How does a helix get a grip on a β-sheet? Our site, on holo-[acyl-carrier-protein] synthase from Alphaproteobacteria, is mostly strand, with greasy side chains lying beside hydroxyls and charges. A binder must cover the former without leaving the latter short of partners. The structures and effects on binding here are all computed by modelling, and none is measured.

Here is the target: MNIIGTGIDIVDVKRIATILKKKNNFKKRIFSIHEIKQSKNKKKNYHFFAKRFAAKEAFSKALGVGISEGLNFNEIEVFNSSKGKPSIKIRGKSINVVKKVTKKKRIKIFLSLTDESKYAIAMVIIAML

And here is our starting design, a 76-residue minibinder: NSGLSPEERQQARENAKLAKAMLRMAKDNGVPAKEIKELRKLWEDSGMSIDDFAEIVLAAAAKAVLKALENGEDPQ

A model of the two together, with the target as the first chain:
């Protein structure tokens, strides 16, 4: 087994807050329906979104492809496992993008998330099993 | 350095916090304590950008994750 790719992203929470306050479709383009529903239970809503935006950017960097190759950010879904550990699930048409890049090999995605002061940080490590 | 603007001094303080947070993330991914100390010293001594430091920390974390997987361990 080996590392296919790695990515890290640092997001200014105020930048996310500013964008989300505008009347546009950014929220629905970037976040899955499940992430949006989950956000309604969070007291620090903008940190929640900033962490998920950072995770999607870090995943795109780790995979080495982005929107121009058909990777949709609302299909890179951050969820919490039964133990509360954050994980990434790929949905929809983006599954095919991931399979193409990884040549259909079995992969495991490791996600680390935190926020610090006014920033969100995400690290993504993609391993081939 | 008194040559920095107030904005530049604030960004330097934020970058120090970010570097510390990334080192905690690396530790949580299994990077050994000795290497964490070496990475911290590198940050403190080098004057490198936070983006360059982030890539170095990410490489260390990825190495630790790979090692854990090869040993049949949960890296997180």
């Amino acid at each position: 087994m080996n590392i296919i790719g790695t990515g890290i992203d640092i997001v200014d929470v105020k930048r996310i807050a500013t964008i989300l306050k505008k009347k546009n479709n950014f929220k629905k383009r970037i976040f899955s329906i499940h992430e949006i529903k989950q956000s309604k239970n969070k007291k620090k809503n903008y940190h929640f979104f900033a962490k998920r935006f950072a995770a999607k950017e870090a995943f795109s960097k780790a995979l080495g492809v982005g929107i121009s190759e058909g990777l949709n950010f609302n299909e890179i879904e951050v969820f919490n496992s039964s133990k509360g550990k954050p994980s990434i699930k790929i949905r929809g048409k983006s599954i095919n993008v991931v399979k193409k890049v990884t040549k259909k090999k079995r992969i495991k995605i490791f996600l680390s998330l935190t926020d610090e002061s006014k920033y969100a940080i995400a690290m993504v490590i993609i391993a081939m099993l | 350095n008194s040559g920095l603007s107030p904005e530049e001094r604030q960004q330097a303080r934020e970058n120090a916090k970010l570097a510390k947070a990334m080192l905690r993330m690396a530790k949580d991914n299994g990077v050994p304590a000795k290497e964490i100390k070496e990475l911290r010293k590198l940050w403190e001594d080098s004057g490198m950008s936070i983006d360059d430091f982030a890539e170095i920390v990410l490489a260390a974390a990825a190495k630790a994750v790979l090692k854990a997987l090869e040993n049949g361990e949960d890296p997180q």

It meets the target with helices 1 and 3 and its C-terminal tail. Every change is made to the binder, and each variant is built on the best design so far, the current lead.

## Variant 1: position 24

We begin with p.Arg24Gln in helix 1, where the arginine forms a salt bridge with target Glu116. The model's verdict is that this probably makes a worse binder. Glutamine finds no steady partner, so the lost charge pair is the likely cost. We keep the starting design.

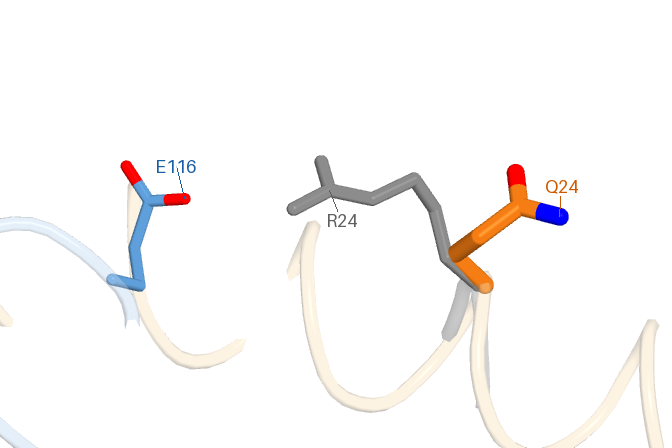
The p.Arg24Gln change beside target Glu116, with the old side chain gray, the new one orange and target residues blue. Here and below, any dashes link polar atoms that lie close in one sampled model; only those that persist from model to model count as bonds in the text.

## Variant 2: two glutamates

Next comes p.Glu55Tyr/p.Glu70Phe. These helix 3 glutamates only graze target Ile8 and Met1, respectively. Predicted binding is weakened relative to the current lead. Tyr55 makes no steady contact and Phe70 still just brushes target Met1. The rings gain almost nothing, though the contacts don't explain the decline.

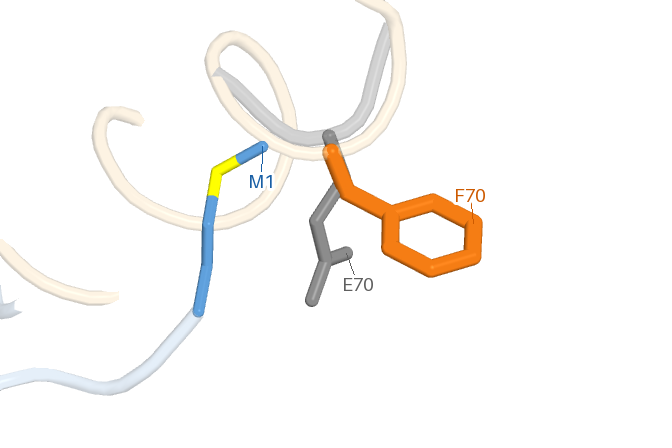
The p.Glu70Phe change near target Met1.

## Variant 3: two basic residues

In p.Lys17Ala/p.Arg24Lys, both original residues engage target Glu116, the lysine by packing and the arginine by its salt bridge. The pair is predicted to be highly detrimental to binding. No reliable pose emerges. Weaker support around that glutamate is a plausible cause, but we cannot divide the blame.

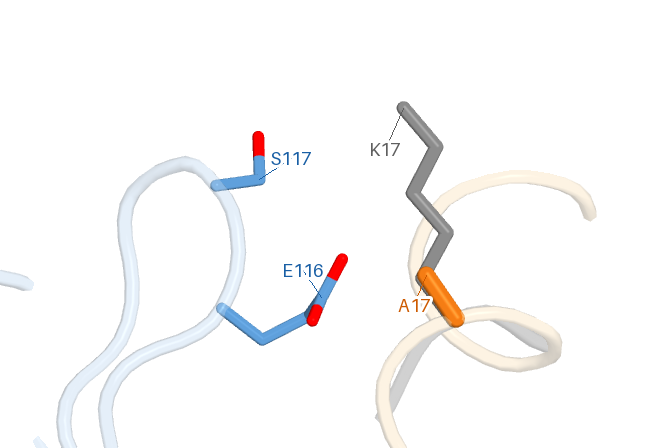
The p.Lys17Ala change with target Glu116 and Ser117.

## Variant 4: both contact helices

Now take p.Glu14Asp/p.Leu18Asp/p.Ala62Met/p.Leu69Pro. In helix 1, Glu14 hydrogen-bonds to target Ser117 and lies against Lys118 and Tyr119, while Leu18 covers target Ile10, Tyr119 and Ile121. In helix 3, Ala62 touches target Ile125, and Leu69 meets target Met1 and Phe110.

In the model this looks like a far worse binder than the current lead, and it cannot be placed with confidence. A carboxylate on a greasy patch and a proline within a helix are both suspects.

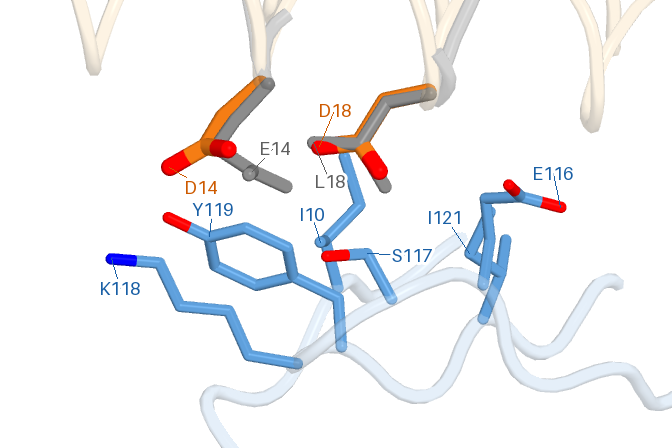
The p.Leu18Asp/p.Glu14Asp changes laid onto the earlier design's pose, with target Ile10, Tyr119 and Ile121 among the residues drawn.

## Variant 5: positions 14 and 73

With p.Glu14Ile/p.Glu73Ile, we replace the glutamate touching target Ser117, Lys118 and Tyr119, along with a tail glutamate that has no steady contact. By prediction, this is probably a better binder, and it becomes the current lead.

Ile14 gives up the hydrogen bond and rests on target Ser117 and Tyr119, while binder Leu18 trades target Ile10 for Glu116. Ile73 stays unengaged. A nonpolar side chain may suit the tyrosine ring, although neither change is tested alone.

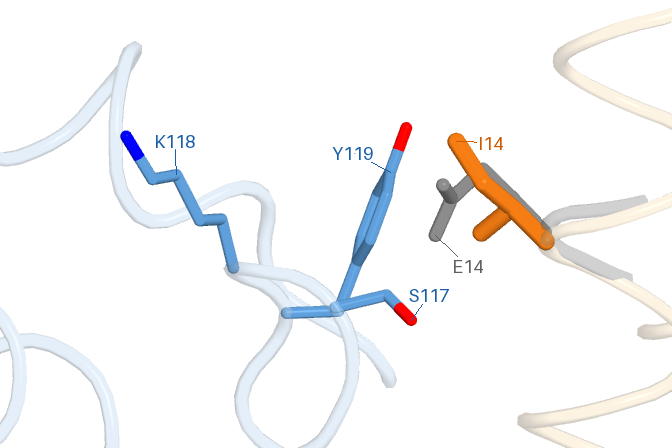
The p.Glu14Ile change with target Ser117, Lys118 and Tyr119.

## Variant 6: positions 54 and 75

Consider p.Ala54Leu/p.Pro75Ala. The helix 3 alanine sits on target Ile8, and the tail proline on target Phe110. Computed binding is greatly weakened against the current lead. With no dependable pose, we can only infer that leucine crowds a close approach, or that the tail loosens without its proline.

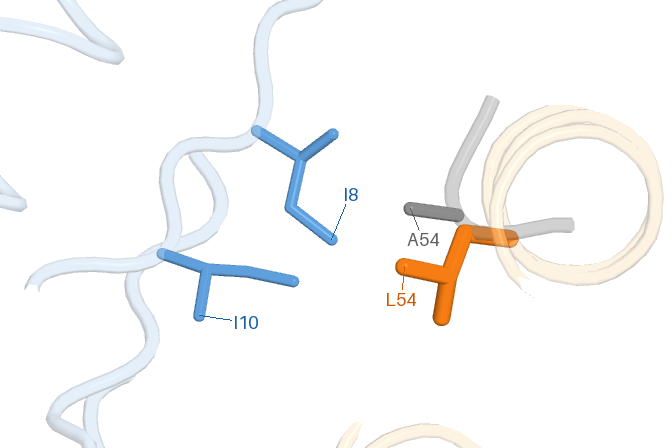
The p.Ala54Leu change with target Ile8 and Ile10.

## Variant 7: position 58

Here is a single change, p.Leu58Met. From helix 3, the leucine lies across target Thr6, Gly7, Ile8 and Met123. The change is expected to be very detrimental to binding.

Yet methionine keeps all those neighbours and adds target Ile125, so the contacts alone don't account for it. Perhaps branched leucine fits the hollow over the glycine better than a longer, floppier chain does.

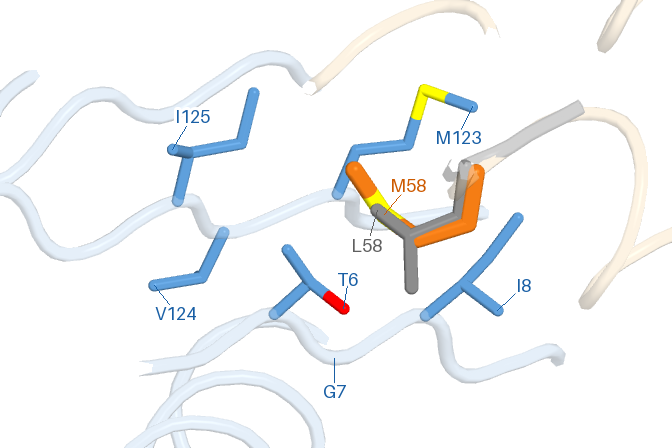
The p.Leu58Met change among target Thr6, Gly7, Ile8, Met123, Val124 and Ile125.

## Variant 8: position 21

In p.Ala21Lys, we replace a helix 1 alanine resting against target Glu116. The modelled variant looks like a better binder, and it takes over as the current lead.

Lysine still packs on target Glu116, but adds a salt bridge to it and a hydrogen bond to the backbone of target Asp115. Binder Met22 also picks up target Ile10. A long, positive side chain seems well matched to this acidic edge.

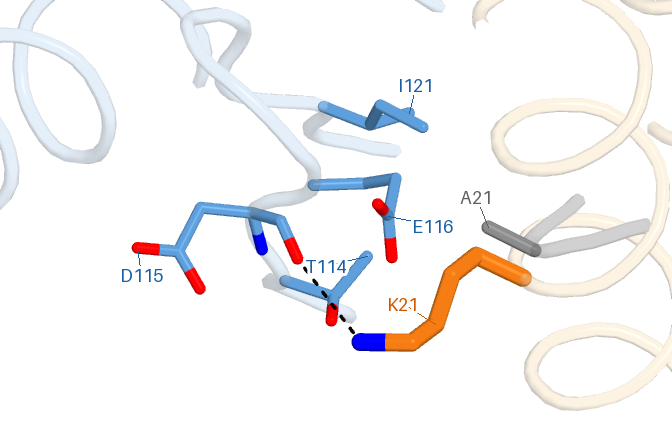
The p.Ala21Lys change with target Thr114, Asp115, Glu116 and Ile121.

## Variant 9: four packing positions

Next is p.Lys17Tyr/p.Leu58Phe/p.Ala61Pro/p.Leu69Phe. Lys17 leans on target Glu116. In helix 3, Leu58 covers target Thr6 through Ile8 and Met123, Ala61 touches that same methionine, and Leu69 meets target Met1 and Phe110.

The prediction says this is probably a much worse binder, and it offers no trustworthy pose. Proline could disrupt helix 3 and the rings could crowd the interface, but no single cause is isolated.

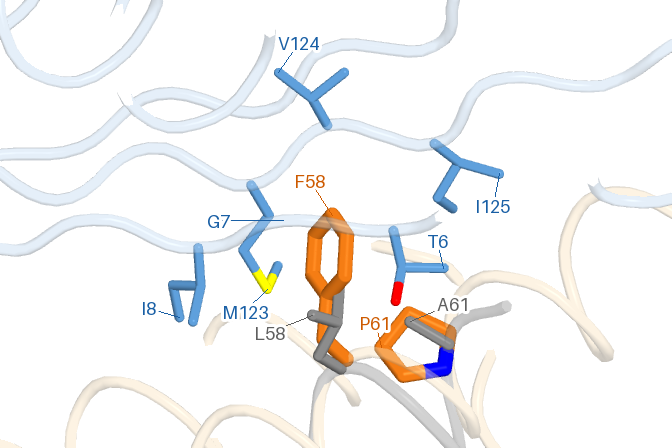
The p.Leu58Phe/p.Ala61Pro changes with target Thr6 to Ile8 and Met123 to Ile125.

## Variant 10: positions 50 and 61

Both changes in p.Ile50Val/p.Ala61Leu fall in helix 3, where Ile50 skims target Ile10 and Ala61 touches target Met123. Predicted binding is sharply weakened relative to the current lead.

Val50 has no steady contact, while Leu61 reaches target Phe110, Met123 and Ile125. Over in helix 1, Gln11 loses its hydrogen bond to target Tyr119, and Lys21 loses both polar links. The added bulk may shift how the whole binder sits.

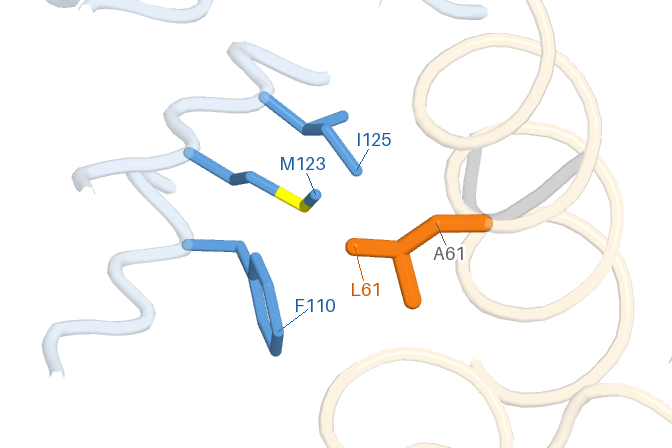
The p.Ala61Leu change with target Phe110, Met123 and Ile125.

## Variant 11: positions 61 and 74

In p.Ala61Leu/p.Asp74Gln, the alanine on target Met123 changes along with a tail aspartate that now only grazes target Lys85. This combination is likely, by computation, to be strongly detrimental to binding.

Gln74 brushes target Lys108. Leu61 makes the same contacts as before, and the same helix 1 bonds disappear. That repetition points toward the leucine, although we never see it alone.

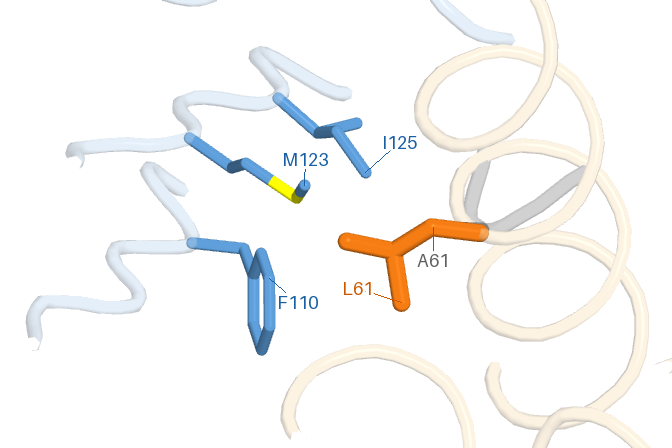
The p.Ala61Leu change in this variant, beside target Phe110, Met123 and Ile125.

## Variant 12: neighbours in helix 1

Now for p.Lys21Tyr/p.Met22Trp. The lysine bonds to target Asp115 and Glu116, and the methionine covers target Ile10 and Ile121. The result looks, in the model, like a much worse binder than the current lead.

The pose itself is different. Tyr21 lands on target Ile3, and Trp22 on target Phe110, Leu111, Ser112, Met123 and Ile125. Presumably the two rings fit the original arrangement poorly.

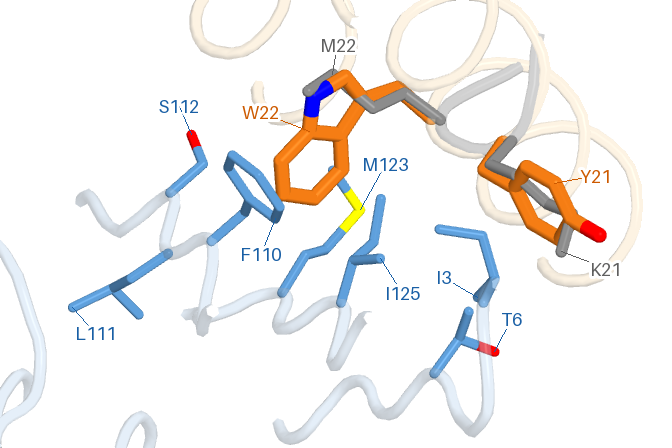
The p.Met22Trp/p.Lys21Tyr changes, with the old binder laid onto the new pose and target Ile3, Phe110 and Met123 among the residues drawn.

## Variant 13: from helix 1 to the tail

Take p.Lys17Arg/p.Asn29Ser/p.Leu69Val/p.Pro75Trp. Lys17 rests on target Glu116, and Asn29 hydrogen-bonds to target Ser112. Leu69 and Pro75 both touch target Phe110, with the leucine also reaching Met1. By prediction, we probably have a far worse binder.

Arg17 gains a salt bridge to target Glu116 and a hydrogen bond to Ser117, but binder Lys21 loses its polar links. Val69 and Trp75 keep their positions' partners, while Ser29 no longer bonds to target Ser112. The new bonds may merely replace old ones, leaving other losses unpaid.

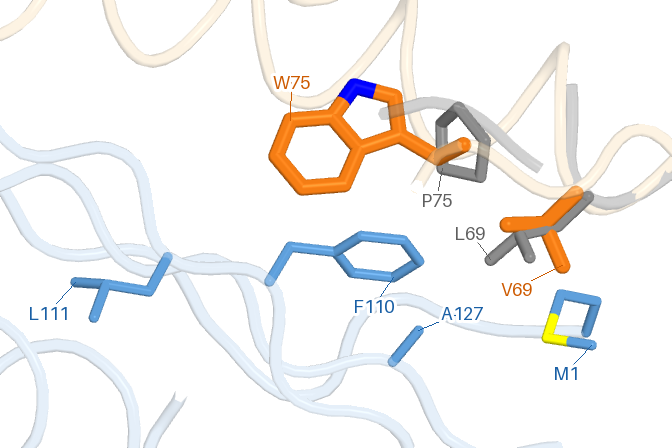
The p.Leu69Val/p.Pro75Trp changes with target Met1, Phe110, Leu111 and Ala127.

## Variant 14: along helix 3

In p.Ala54Ile/p.Leu69Trp, we replace the alanine on target Ile8 and the leucine on target Met1 and Phe110. Computed binding is severely weakened relative to the current lead, and no convincing pose remains. Either enlargement might prevent the helix from lying flat on the sheet.

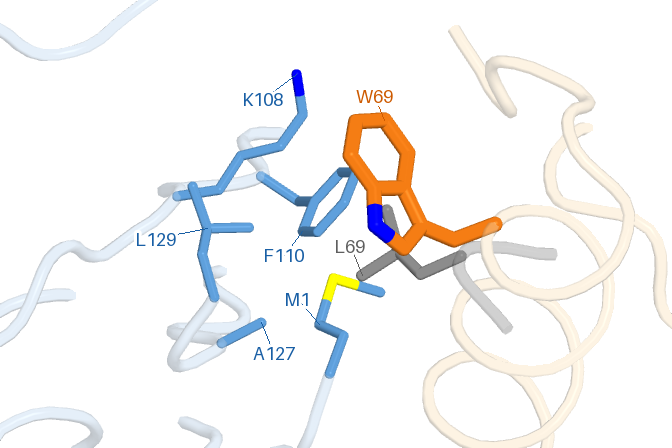
The p.Leu69Trp change with target Met1, Lys108, Phe110, Ala127 and Leu129.

## Variant 15: across the sheet

Next comes p.Met22Gln/p.Leu58Gln/p.Leu66Trp/p.Asp74Glu. Met22 covers target Ile10 and Ile121, and Leu58 covers target Thr6 through Ile8 and Met123. Leu66 lies along target Met1 through Ile3, and Asp74 skims target Lys85.

The set is predicted to be highly detrimental to binding, with no settled placement. Burying polar amides against hydrocarbon is a plausible cost, though the other changes may contribute.

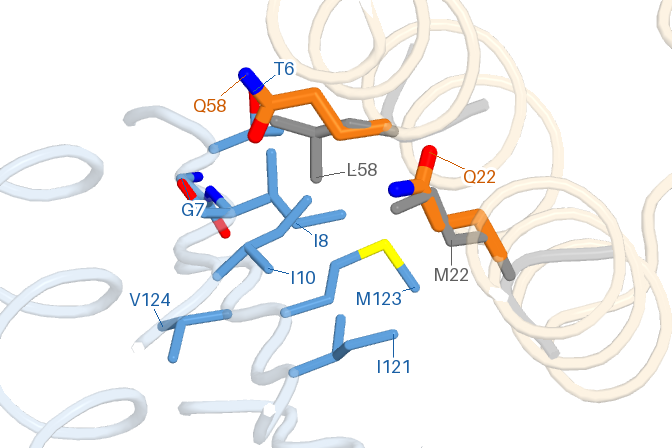
The p.Leu58Gln/p.Met22Gln changes, with target Ile8, Ile10, Ile121 and Met123 among the residues drawn.

## Variant 16: position 18

We try p.Leu18Lys by itself. This helix 1 leucine nestles against target Glu116, Tyr119 and Ile121. The modelled variant looks like a far worse binder than the current lead, and its pose is uncertain.

Despite the nearby glutamate, this spot apparently needs a nonpolar side chain to cover the tyrosine and isoleucine. That reading also fits the aspartate in variant 4.

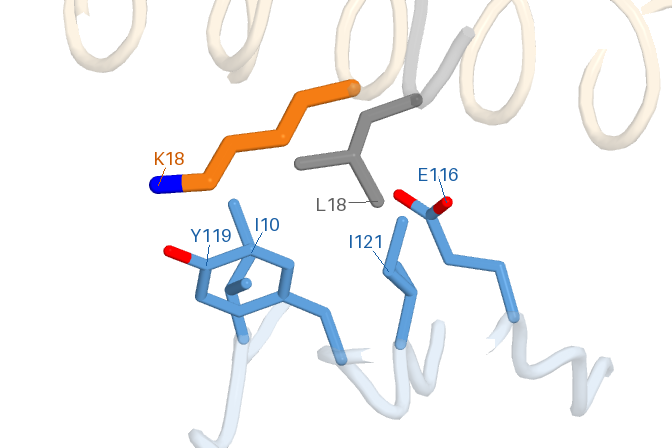
The p.Leu18Lys change with target Ile10, Glu116, Tyr119 and Ile121.

## Variant 17: mostly helix 1

Consider p.Gln11Ser/p.Leu18Lys/p.Lys21Pro/p.Glu55Arg. Gln11 hydrogen-bonds to target Tyr119, Leu18 packs on target Glu116, Tyr119 and Ile121, Lys21 engages target Asp115 and Glu116, and Glu55 grazes target Ile8.

The computation marks it as probably a much worse binder, again without a reliable pose. Lys18 alone does as much, so we learn little about its companions.

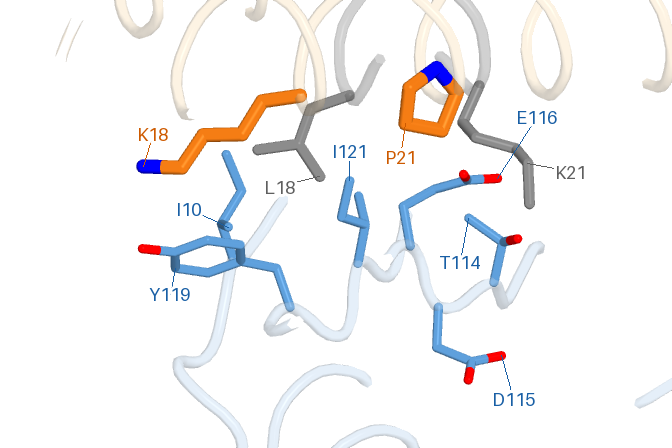
The p.Lys21Pro/p.Leu18Lys changes, with target Asp115, Glu116, Tyr119 and Ile121 among the residues drawn.

## Variant 18: four charged residues

Now we have p.Arg24Gln/p.Asp45Asn/p.Asp51His/p.Glu55Gln. In the current lead, neither Arg24 nor Asp45, in helix 2, has a steady target contact. Asp51 and Glu55 just brush target Ile10 and Ile8. Predicted binding is improved, and this becomes the current lead.

The new residues are no more engaged than the old. Binder Lys21 exchanges its polar links for packing on target Thr114, and binder Met25 gains target Ala122. Removing acids beside greasy residues may help, but the contacts give no clear explanation. Notice that p.Arg24Gln, unlike in variant 1, has no salt bridge to break.

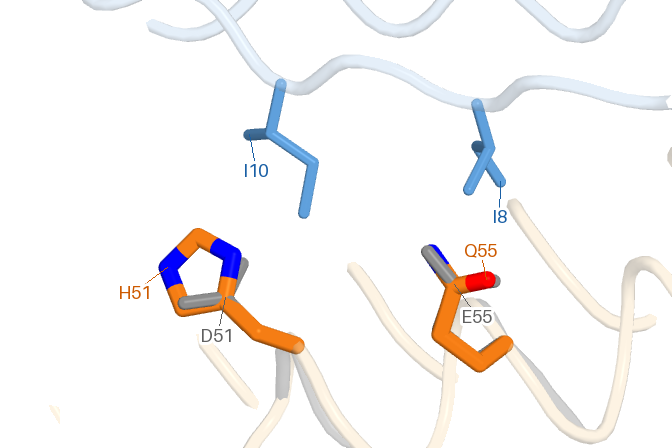
The p.Asp51His/p.Glu55Gln changes with target Ile8 and Ile10.

## Variant 19: positions 29 and 54

In p.Asn29Ser/p.Ala54Arg, the asparagine hydrogen-bonds to target Ser112 and the alanine sits on target Ile8. The pair is expected to be detrimental to binding, so the current lead stands.

Ser29 only grazes target Met123, and binder Gln76 also loses its bond to target Ser112. Arg54 packs on target Ile8 and Ile10, perhaps bending where leucine and isoleucine could not, but comes close to target Lys61. Repulsion and lost hydrogen bonds could both matter.

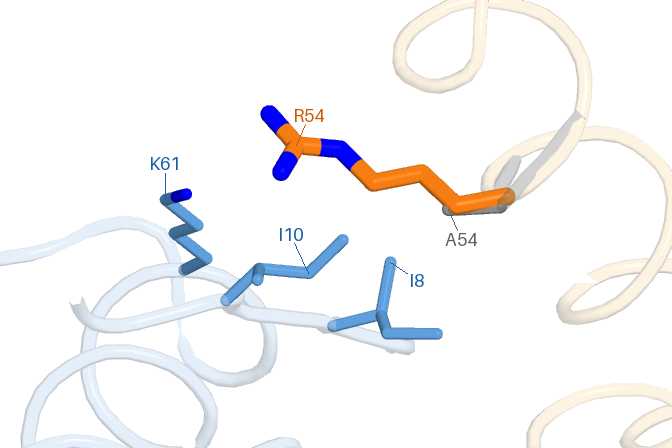
The p.Ala54Arg change with target Ile8, Ile10 and Lys61.

## What the target asks for

Our best design is variant 18, with a confidently modelled interface and predicted binding far better than at the start. It carries p.Glu14Ile/p.Ala21Lys/p.Arg24Gln/p.Asp45Asn/p.Asp51His/p.Glu55Gln/p.Glu73Ile.

Here is its sequence: NSGLSPEERQQARINAKLAKKMLQMAKDNGVPAKEIKELRKLWENSGMSIHDFAQIVLAAAAKAVLKALENGIDPQ

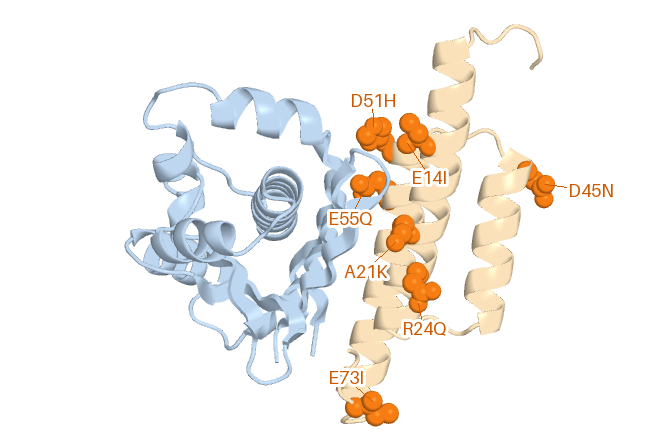
The whole final complex, with the target pale blue, the binder pale orange and side chains that differ from the start as orange spheres.

The predictions favor a closely fitted nonpolar core. Binder Leu18 on target Tyr119 and Ile121, and binder Leu58 over target Gly7, have the clearest support from single changes. The binder's Met22 and Met25 cover the sheet around target Ile121, while its Val65, Leu66 and Leu69 cover target Phe110, Ile125 and the N-terminus. Alanine appears to suit binder positions 54 and 61.

At the rim, they favor lysine at binder position 21 beside target Glu116, even though its salt bridge does not persist. The best design also has Ile14 and Gln11 meeting target Tyr119, Asn29 and Gln76 bonding to target Ser112, Asp74 pairing with target Lys85, and fewer acids along helix 3, though none of these is tested alone.

They disfavor charge at binder position 18 and, less cleanly, helix prolines, added bulk or polarity in the core, and positive charge near target Lys61. On this sheet, touching more residues is no guarantee of better predicted binding.